The target is an acylphosphatase from Desulfobulbales.

Target sequence: MSAQRMRALVHGQVQGVFFREHTRRQAHALDLRGWVRNRPDGTVETVFEGTPQSVSRMSSWLWLGSPMARVLRVETNEEVIGDLLPSGFEIRF

Starting nanobody binder, numbered sequentially along the chain: EVQLVESGGGLVQAGESLRLSCAASGSSIATAPAGWYRQPPGKQREGVAAIDILDTTDYAESVKGRFAISKANAKNTVYLQMNSLRPEDTAVYYCKVAANSRPYWGQGTQVTVSS

The two are predicted to dock like this:
């Protein structure tokens, strides 16, 4: 298997705690492409694509989050890879 | 399945040190990110220290320079070294390991720092 794409929605006290910056750091370390954003409902949404191993490790890390985050729930859904994501990993607004 | 057991808590005087241990069983935590959290009396649980998938450490501002998180993969254990303890560090301390796309928590260990 070449690549897997995962969408995750992170619930809890996860905004205003540098969650997006820490997500980008993990994604870079794992050679994932994608993005992360704060949603208006207080959740953090992220899409990440790469090897199944890297996707699995990111999915696990999201349950920890940034040091000051209080992660209560992570919802994940595998997506069919259609549109090409930009290279690298971006913070989106 | 991963199980976590904290130890090393207790009653100490201000200025002293403690080392908390979080021993994992059931599977290896070598590649798993981990963190320490604490719940002071009457307050919400708050993050204290974290070690990520590249072993990069981060700390709450209130403990930076005094606490150190580490992992001993050969012992399947996460540590929190707590130096220069203060009464405001009094709390139940919990370790958390994030693996298998889920969180694992220990039962907590009480740390009480008297003046």
């Amino acid at each position: 298997m070449s690549a897997q794409r995962m969408r995750a929605l992170v619930h809890g006290q996860v905004q205003g705690v540098f969650f997006r910056e820490h997500t980008r750091r993990q994604a870079h370390a794992l050679d994932l492409r994608g993005w992360v954003r704060n949603r208006p409902d207080g959740t953090v949404e992220t899409v990440f694509e790469g090897t199944p191993q890297s996707v699995s490790r990111m999915s696990s890390w999201l349950w920890l989050g940034s040091p000051m985050a209080r992660v209560l729930r992570v919802e994940t859904n595998e997506e069919v890879i259609g549109d090409l994501l930009p290279s690298g990993f971006e913070i989106r607004f | 399945e991963v199980q976590l057991v904290e130890s090393g808590g207790g009653l100490v005087q201000a200025g002293e040190s403690l080392r908390l241990s979080c021993a994992a069983s059931g599977s290896s935590i070598a590649t798993a990110p981990a963190g320490w959290y604490r719940q002071p009396p009457g307050k919400q649980r708050e993050g204290v220290a974290a070690i990520d998938i590249l072993d990069t450490t981060d700390y709450a501002e209130s403990v930076k320079g005094r606490f150190a998180i580490s992992k001993a993969n050969a012992k399947n254990t996460v540590y929190l070294q707590m130096n220069s303890l203060r009464p405001e560090d009094t709390a139940v301390y919990y370790c958390k390991v994030a693996a298998n796309s889920r969180p694992y928590w220990g039962q907590g260990t009480q740390v009480t720092v008297s003046s």

Every structure and effect described here comes from a computer prediction of how the two proteins meet, and none is measured.

## Round 1: Positions 53 and 101

Does I53→F + S101→A strengthen the binder's hold on the target? No, predicted binding gets weaker. In CDR2, I53 rests against the target's Q26, L30 and W61. Phenylalanine keeps L30 and reaches A29 but gives up Q26 and W61, while the binder's A50 loses the target's P67. In CDR3, A101 keeps serine's hydrogen bonds to target S60 and W63, since these come from the backbone. The ring may fit poorly, though neither substitution is tested alone. The starting design remains the incumbent.

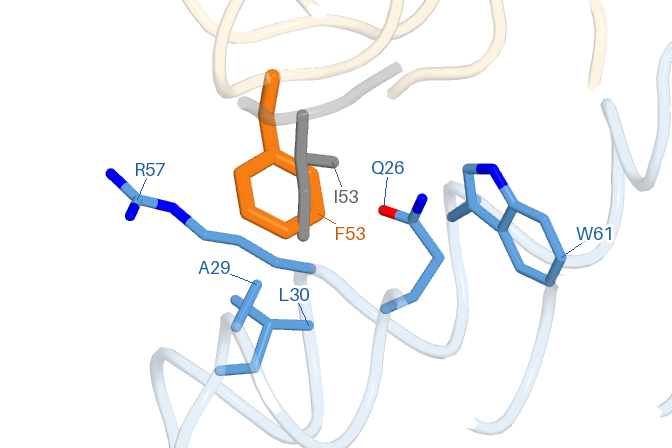
I53→F beside target Q26, A29, L30, R57 and W61, with the old side chain gray, the new one orange and the target's residues blue. These views use one predicted model apiece and draw its polar contacts as dashes; the text follows the consensus of the predictions, so the two can differ.

## Round 2: Position 101

Is S101→R an upgrade? Yes, a predicted upgrade. The backbone hydrogen bonds to target S60 and W63 remain, and the longer side chain now lies against S56 and S59 on the same helix. The binder's T31 also gains a backbone hydrogen bond to target R57. Arginine probably helps by covering surface that serine cannot reach. This design becomes the incumbent.

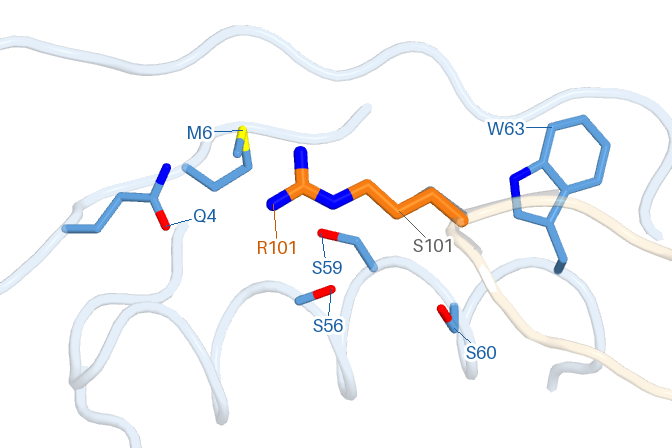
S101→R with target Q4, M6, S56, S59, S60 and W63.

## Round 3: A ring at 101

How does the R101→Y variant bind compared with the incumbent? It is predicted to bind about as well. Tyrosine covers the same target serines, S56 and S59, and keeps the same backbone bonds. Since a neutral ring can stand in for arginine, reach seems to matter more than charge. R101 stays.

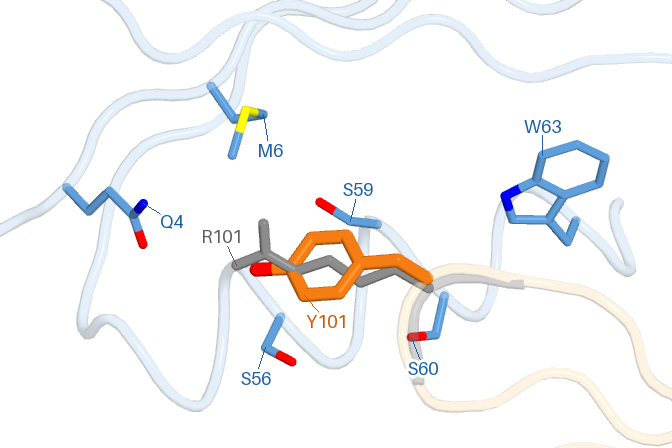
R101→Y with target Q4, M6, S56, S59, S60 and W63.

## Round 4: Positions 58 and 100

How does D58→N + N100→Y change affinity? The prediction leaves it roughly unchanged. In CDR2, asparagine keeps D58's contact with target P67 but cannot form its salt bridge to target R25, and the binder's D52 loses its own bridge to R25. In CDR3, Y100 retains the backbone hydrogen bond to target S60. The salt bridges therefore look dispensable, unless tyrosine masks their loss. Neither substitution is kept.

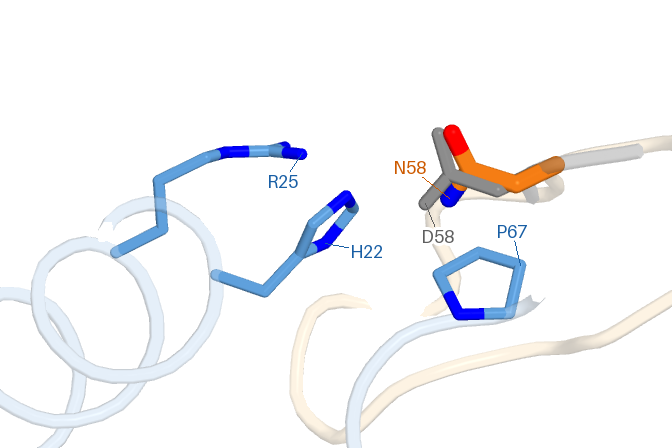
D58→N with target H22, R25 and P67.

## Round 5: Position 102

Does R102→K tighten the binder's grip? No, modelled binding stays about where it was. Both positively charged side chains only graze the target's W63, so this CDR3 position probably contributes little. The salt bridge from binder D52 to target R25 disappears again, with no evident cost. The incumbent stands.

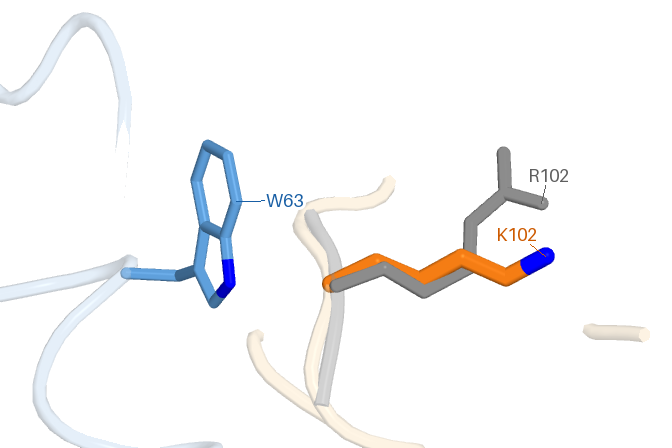
R102→K next to target W63.

## Round 6: Position 58

Is D58→L an upgrade? No, it is a large predicted downgrade. Leucine touches target H22 and P67 but loses the bridge to R25. Elsewhere, binder A50 comes off target P67, and binder A98 off target W63. Asparagine was tolerated without the bridge, so lost charge is an unlikely full explanation. More plausibly, a greasy branch suits the polar surroundings of H22 and R25 badly and unsettles other contacts. D58 stays.

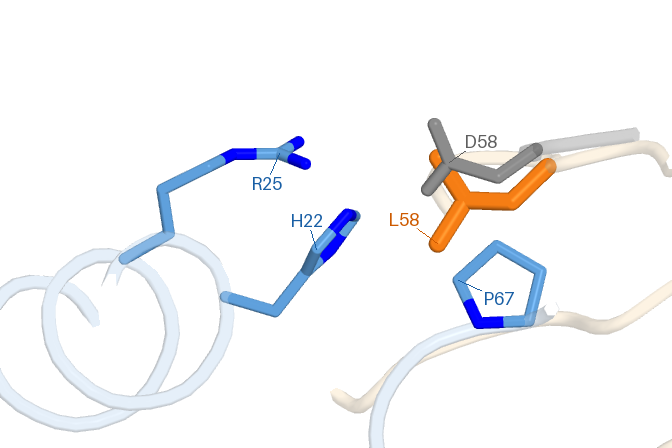
D58→L with target H22, R25 and P67.

## Round 7: Positions 100 and 102

How does N100→Y + R102→K compare with the incumbent? It is expected to bind much as the incumbent does. Position 100 still offers its backbone to target S60, and position 102 still just brushes target W63. With R102→K already neutral alone, tyrosine looks neutral too, which makes it less likely that it hid a loss in round 4. Neither is adopted.

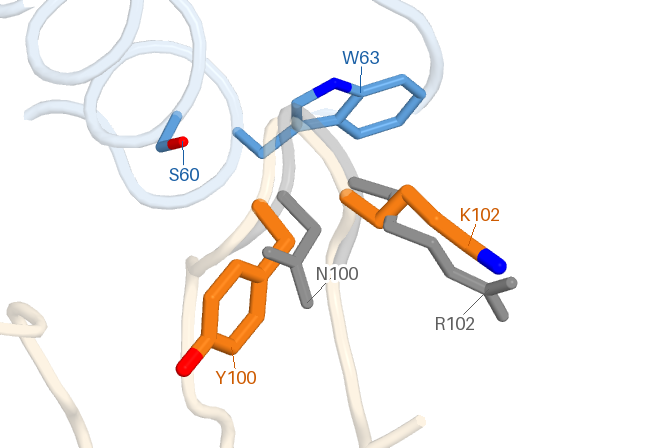
N100→Y + R102→K with target S60 and W63.

## Round 8: Position 52

What does D52→E do to affinity? It lowers it, according to the prediction. Glutamate keeps aspartate's salt bridge to target R25, along with its hydrogen bond and packing against target Q26. Binder I53 gains contact with that glutamine and binder D58 bonds to target H22, but binder A50 loses target P67. The extra carbon may nudge CDR2 out of place, although these contacts do not clearly explain the drop. D52 stays.

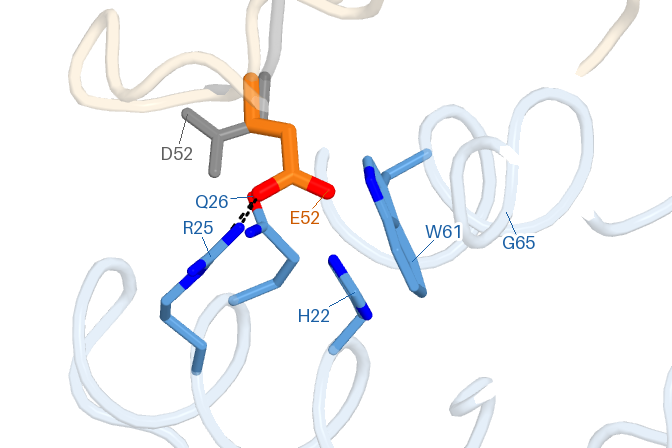
D52→E with target H22, R25, Q26, W61 and G65.

## Round 9: Positions 33 and 96

Does P33→T + K96→N strengthen the hold on the target? No, predicted binding is far weaker, and the binder cannot be placed reliably. In the incumbent, P33 of CDR1 sits against target W61, while K96 of CDR3 lies on target L64 and hydrogen-bonds to the backbone of W63. Asparagine is probably too short to do lysine's job, and threonine puts a hydroxyl near an aromatic surface. Either could be responsible, and both are dropped.

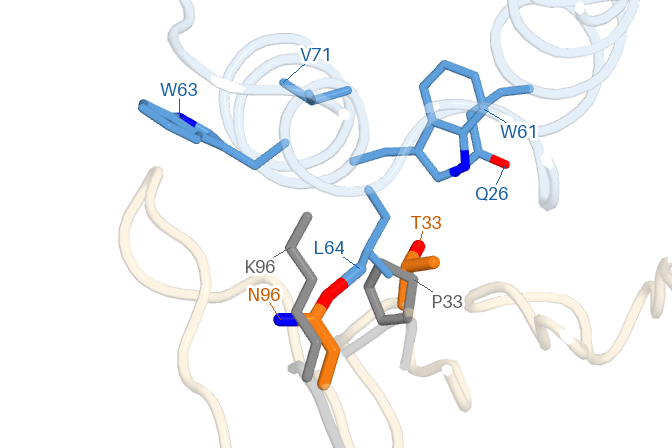
P33→T + K96→N with target Q26, W61, W63, L64 and V71.

## Round 10: Positions 35 and 103

Is G35→H + P103→Q an upgrade? No, the prediction is a severe downgrade, with no trustworthy arrangement of the complex. G35 in CDR1 lies just within reach of target L64, where a histidine ring may find no room. P103 in CDR3 rests on target W63, and glutamine would replace that rigid, nonpolar contact with a flexible, polar one. The two effects cannot be separated, and the incumbent stands.

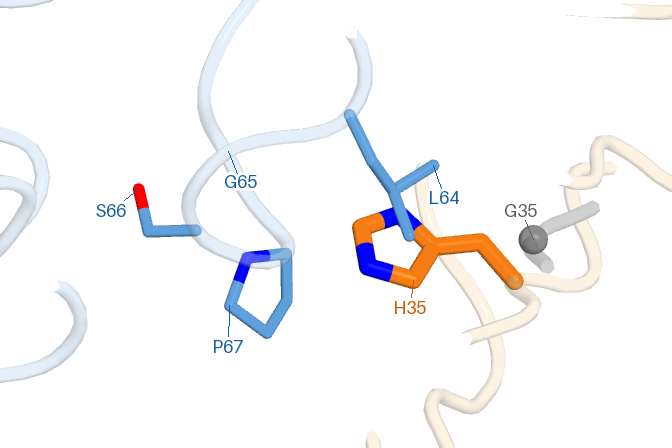
G35→H with target L64, G65, S66 and P67.

## Round 11: Positions 101 and 103

How does R101→S + P103→E bind relative to the incumbent? It is predicted to bind more weakly, and in a different orientation. Arginine covered target S56 and S59, and proline lay on target W63, but neither replacement keeps a consistent contact. Even the backbone bonds from position 101 vanish. Serine made those bonds in the starting design, which casts suspicion on glutamate for the shift. Neither is kept.

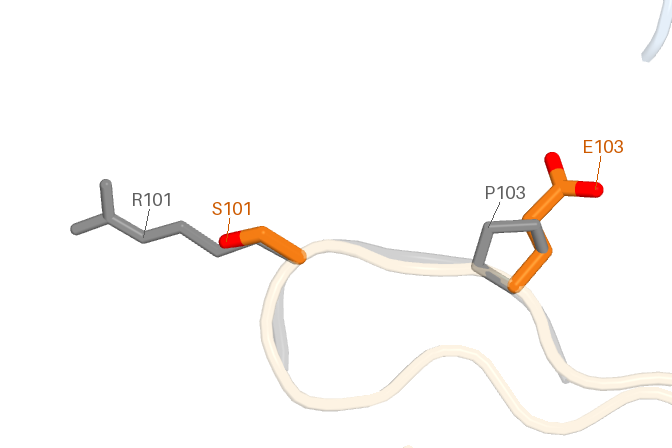
R101→S + P103→E, with the old binder laid onto the new pose and no target residue near enough to draw.

## Round 12: Position 100

How does N100→T affect affinity? Predicted affinity falls sharply, and no dependable binding mode emerges. Asparagine holds target S60 through the backbone, and tyrosine did the same, so why should threonine differ? It branches right beside the backbone, which the other two do not, and may disfavor the shape CDR3 needs. The contacts cannot confirm that inference. N100 stays.

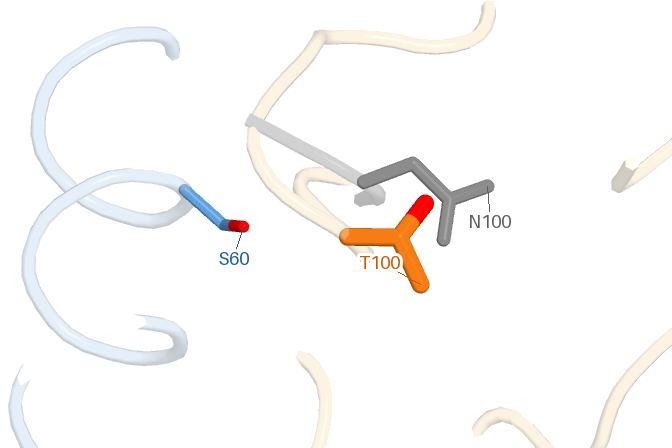
N100→T beside target S60.

## Round 13: Positions 50 and 53

Does A50→V + I53→L strengthen the binder's hold? Yes, it strengthens predicted binding. Valine keeps alanine's contact with target P67 and adds L64. Leucine preserves a backbone hydrogen bond to target Q26 and contacts with L30 and W61, while trading packing on R57 for packing on Q26. Binder D58 also bonds to target H22. Modest aliphatic changes seem to fit this largely nonpolar patch well, though the credit belongs to the pair. Both enter the new incumbent.

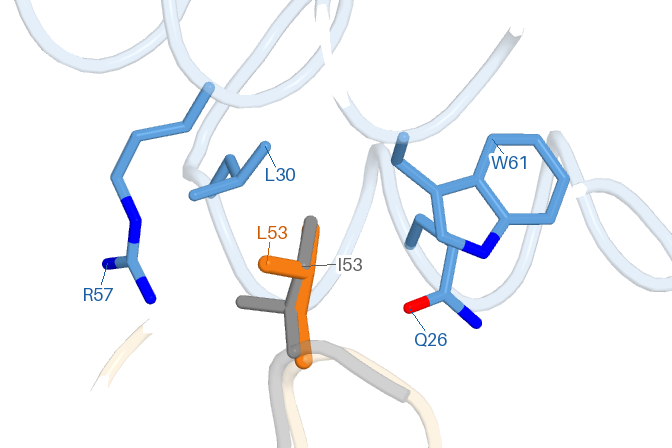
I53→L with target Q26, L30, R57 and W61.

## Round 14: Positions 34 and 58

Is A34→Q + D58→R an upgrade? No, a predicted downgrade. Position 34 in CDR1 only skims target L64 with either side chain. Arginine at 58 keeps target P67, but loses the hydrogen bond to H22 and brings a positive charge near the target's R25. Repulsion is a likely cost, and a new hydrogen bond from framework Q44 to target Q13 does not rescue the design. The incumbent stands.

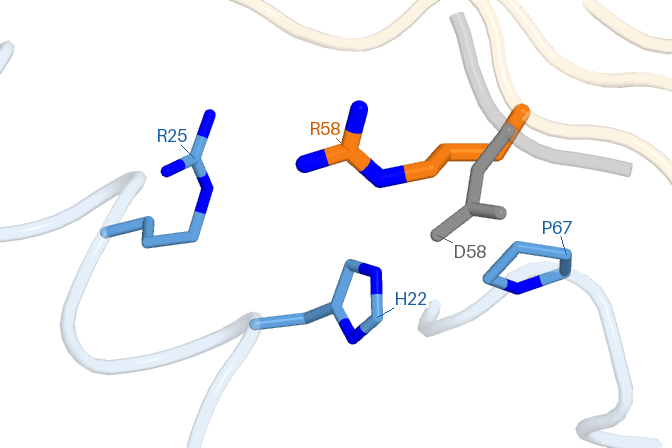
D58→R with target H22, R25 and P67.

## Round 15: Positions 58 and 101

How does D58→R + R101→K compare with the incumbent? It is expected to bind more weakly. Lysine reproduces arginine's contacts with target S56, S59, S60 and W63. R58 again forfeits the bond to target H22 and sits close to target R25. Two weaker designs now share that pairing of like charges, making it the likelier cause, though it is never tested alone. Neither substitution is kept.

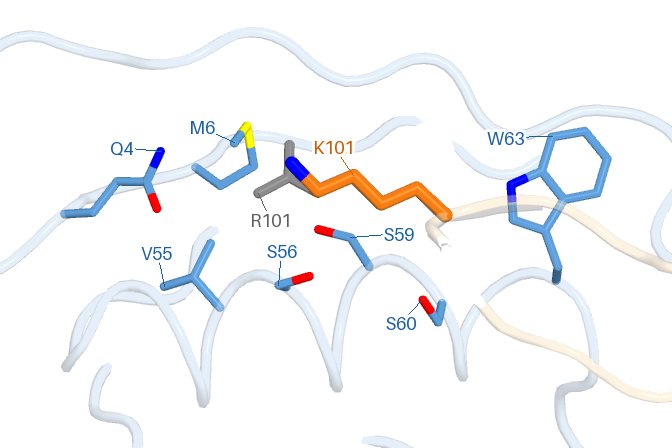
R101→K with target Q4, M6, V55, S56, S59, S60 and W63.

## Round 16: Positions 52 and 54

How does D52→E + L54→W change affinity? It lowers predicted affinity greatly. Glutamate keeps the contacts with target Q26 and adds a bridge to R25, while tryptophan extends position 54 in CDR2 from target A29 onto L30. Binder T31 gains packing on target R57, but binder P33 loses target L64. Glutamate already hurt alone, and tryptophan's bulk may add strain. New contacts evidently do not guarantee a better fit, and both are dropped.

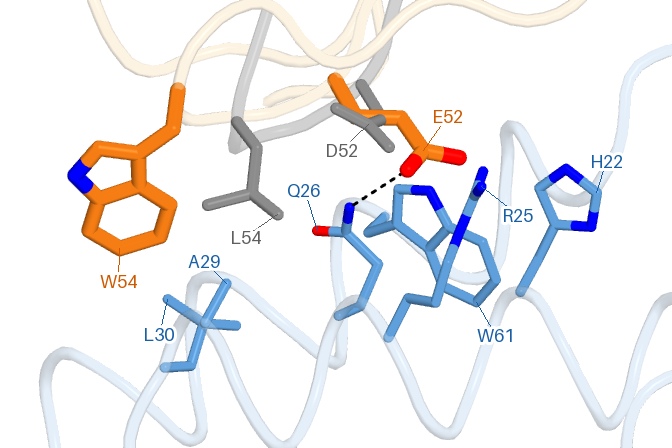
D52→E + L54→W with target H22, R25, Q26, A29, L30 and W61.

## Round 17: Position 33

Does P33→T improve the binder's grip? No, modelled binding gets much weaker. Proline touches both W61 and L64 of the target, whereas threonine keeps only W61. Its polar, branched side chain may sit badly against this hydrophobic pair. This substitution could account for much of the loss in round 9, leaving the effect of K96→N unsettled. P33 stays.

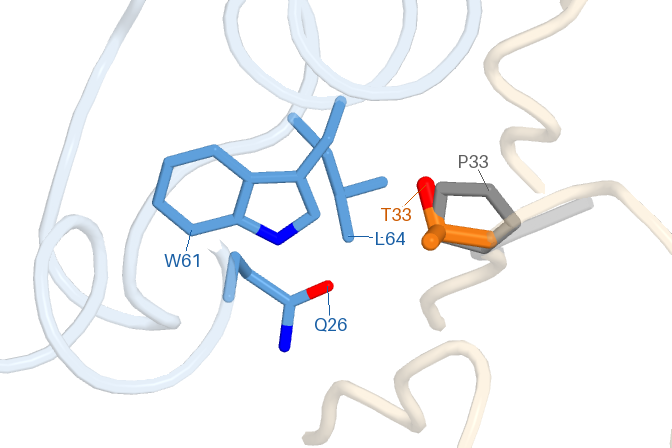
P33→T with target Q26, W61 and L64.

## Round 18: Positions 33 and 54

Is P33→A + L54→F an upgrade? Yes, the prediction is an upgrade. Alanine makes only glancing contact with target W61 and L64, while phenylalanine spans target A29 and L30, where leucine reached only A29. Binder L53 gains a backbone hydrogen bond to target R57. Since alanine gives up packing too, threonine's problem was probably its shape or polarity. The ring at 54 may supply the gain, but it is not isolated. Both are carried forward.

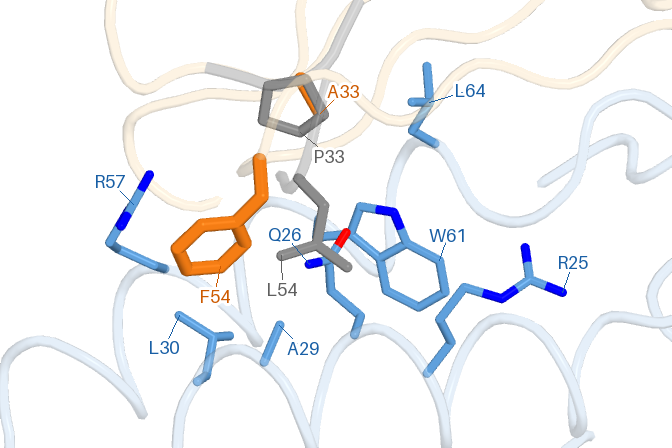
P33→A + L54→F with target R25, Q26, A29, L30, R57, W61 and L64.

## What the target wants

The best design overall carries P33→A + A50→V + I53→L + L54→F + S101→R. It is predicted to bind far better than the starting design, with a confidently modelled interface.

Final sequence: EVQLVESGGGLVQAGESLRLSCAASGSSIATAAAGWYRQPPGKQREGVAVIDLFDTTDYAESVKGRFAISKANAKNTVYLQMNSLRPEDTAVYYCKVAANRRPYWGQGTQVTVSS

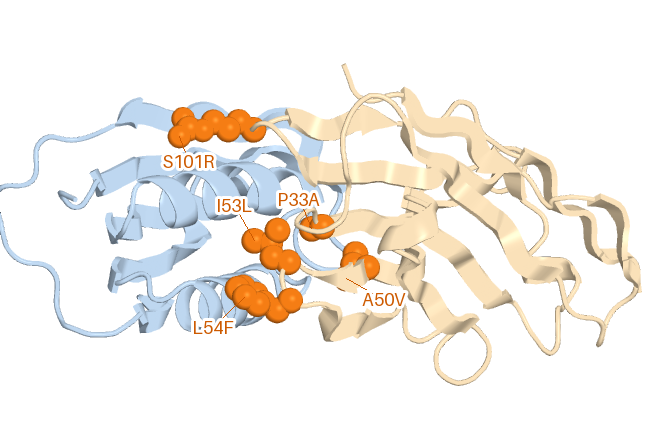
The whole final complex, with the target pale blue, the binder pale orange and the side chains that differ from the start as orange spheres.

The predictions favor well-fitted nonpolar side chains over the target's L30, W61, L64 and P67. The binder supplies valine at 50, leucine at 53 and phenylalanine at 54, with framework Y37 also on target L64. Position 33 does best small and nonpolar, as alanine or proline.

Along the target helix from S56 to L64, they favor keeping the backbone hydrogen bonds of binder positions 100 and 101, with a large side chain such as arginine or tyrosine at 101. Asparagine or tyrosine serves at 100, and either arginine or lysine at 102. Binder K96 and P103 both engage target W63 and are best retained, as is G35, although none is changed alone.

Near the target's H22, R25 and Q26, they favor short polar side chains: aspartate at 52, and aspartate or asparagine at 58. A salt bridge to R25 appears optional. The choices to avoid on these predictions are threonine at 33 or 100, glutamate at 52, and leucine or arginine at 58. Phenylalanine at 53 and tryptophan at 54 are also suspect, though each appears only alongside another substitution.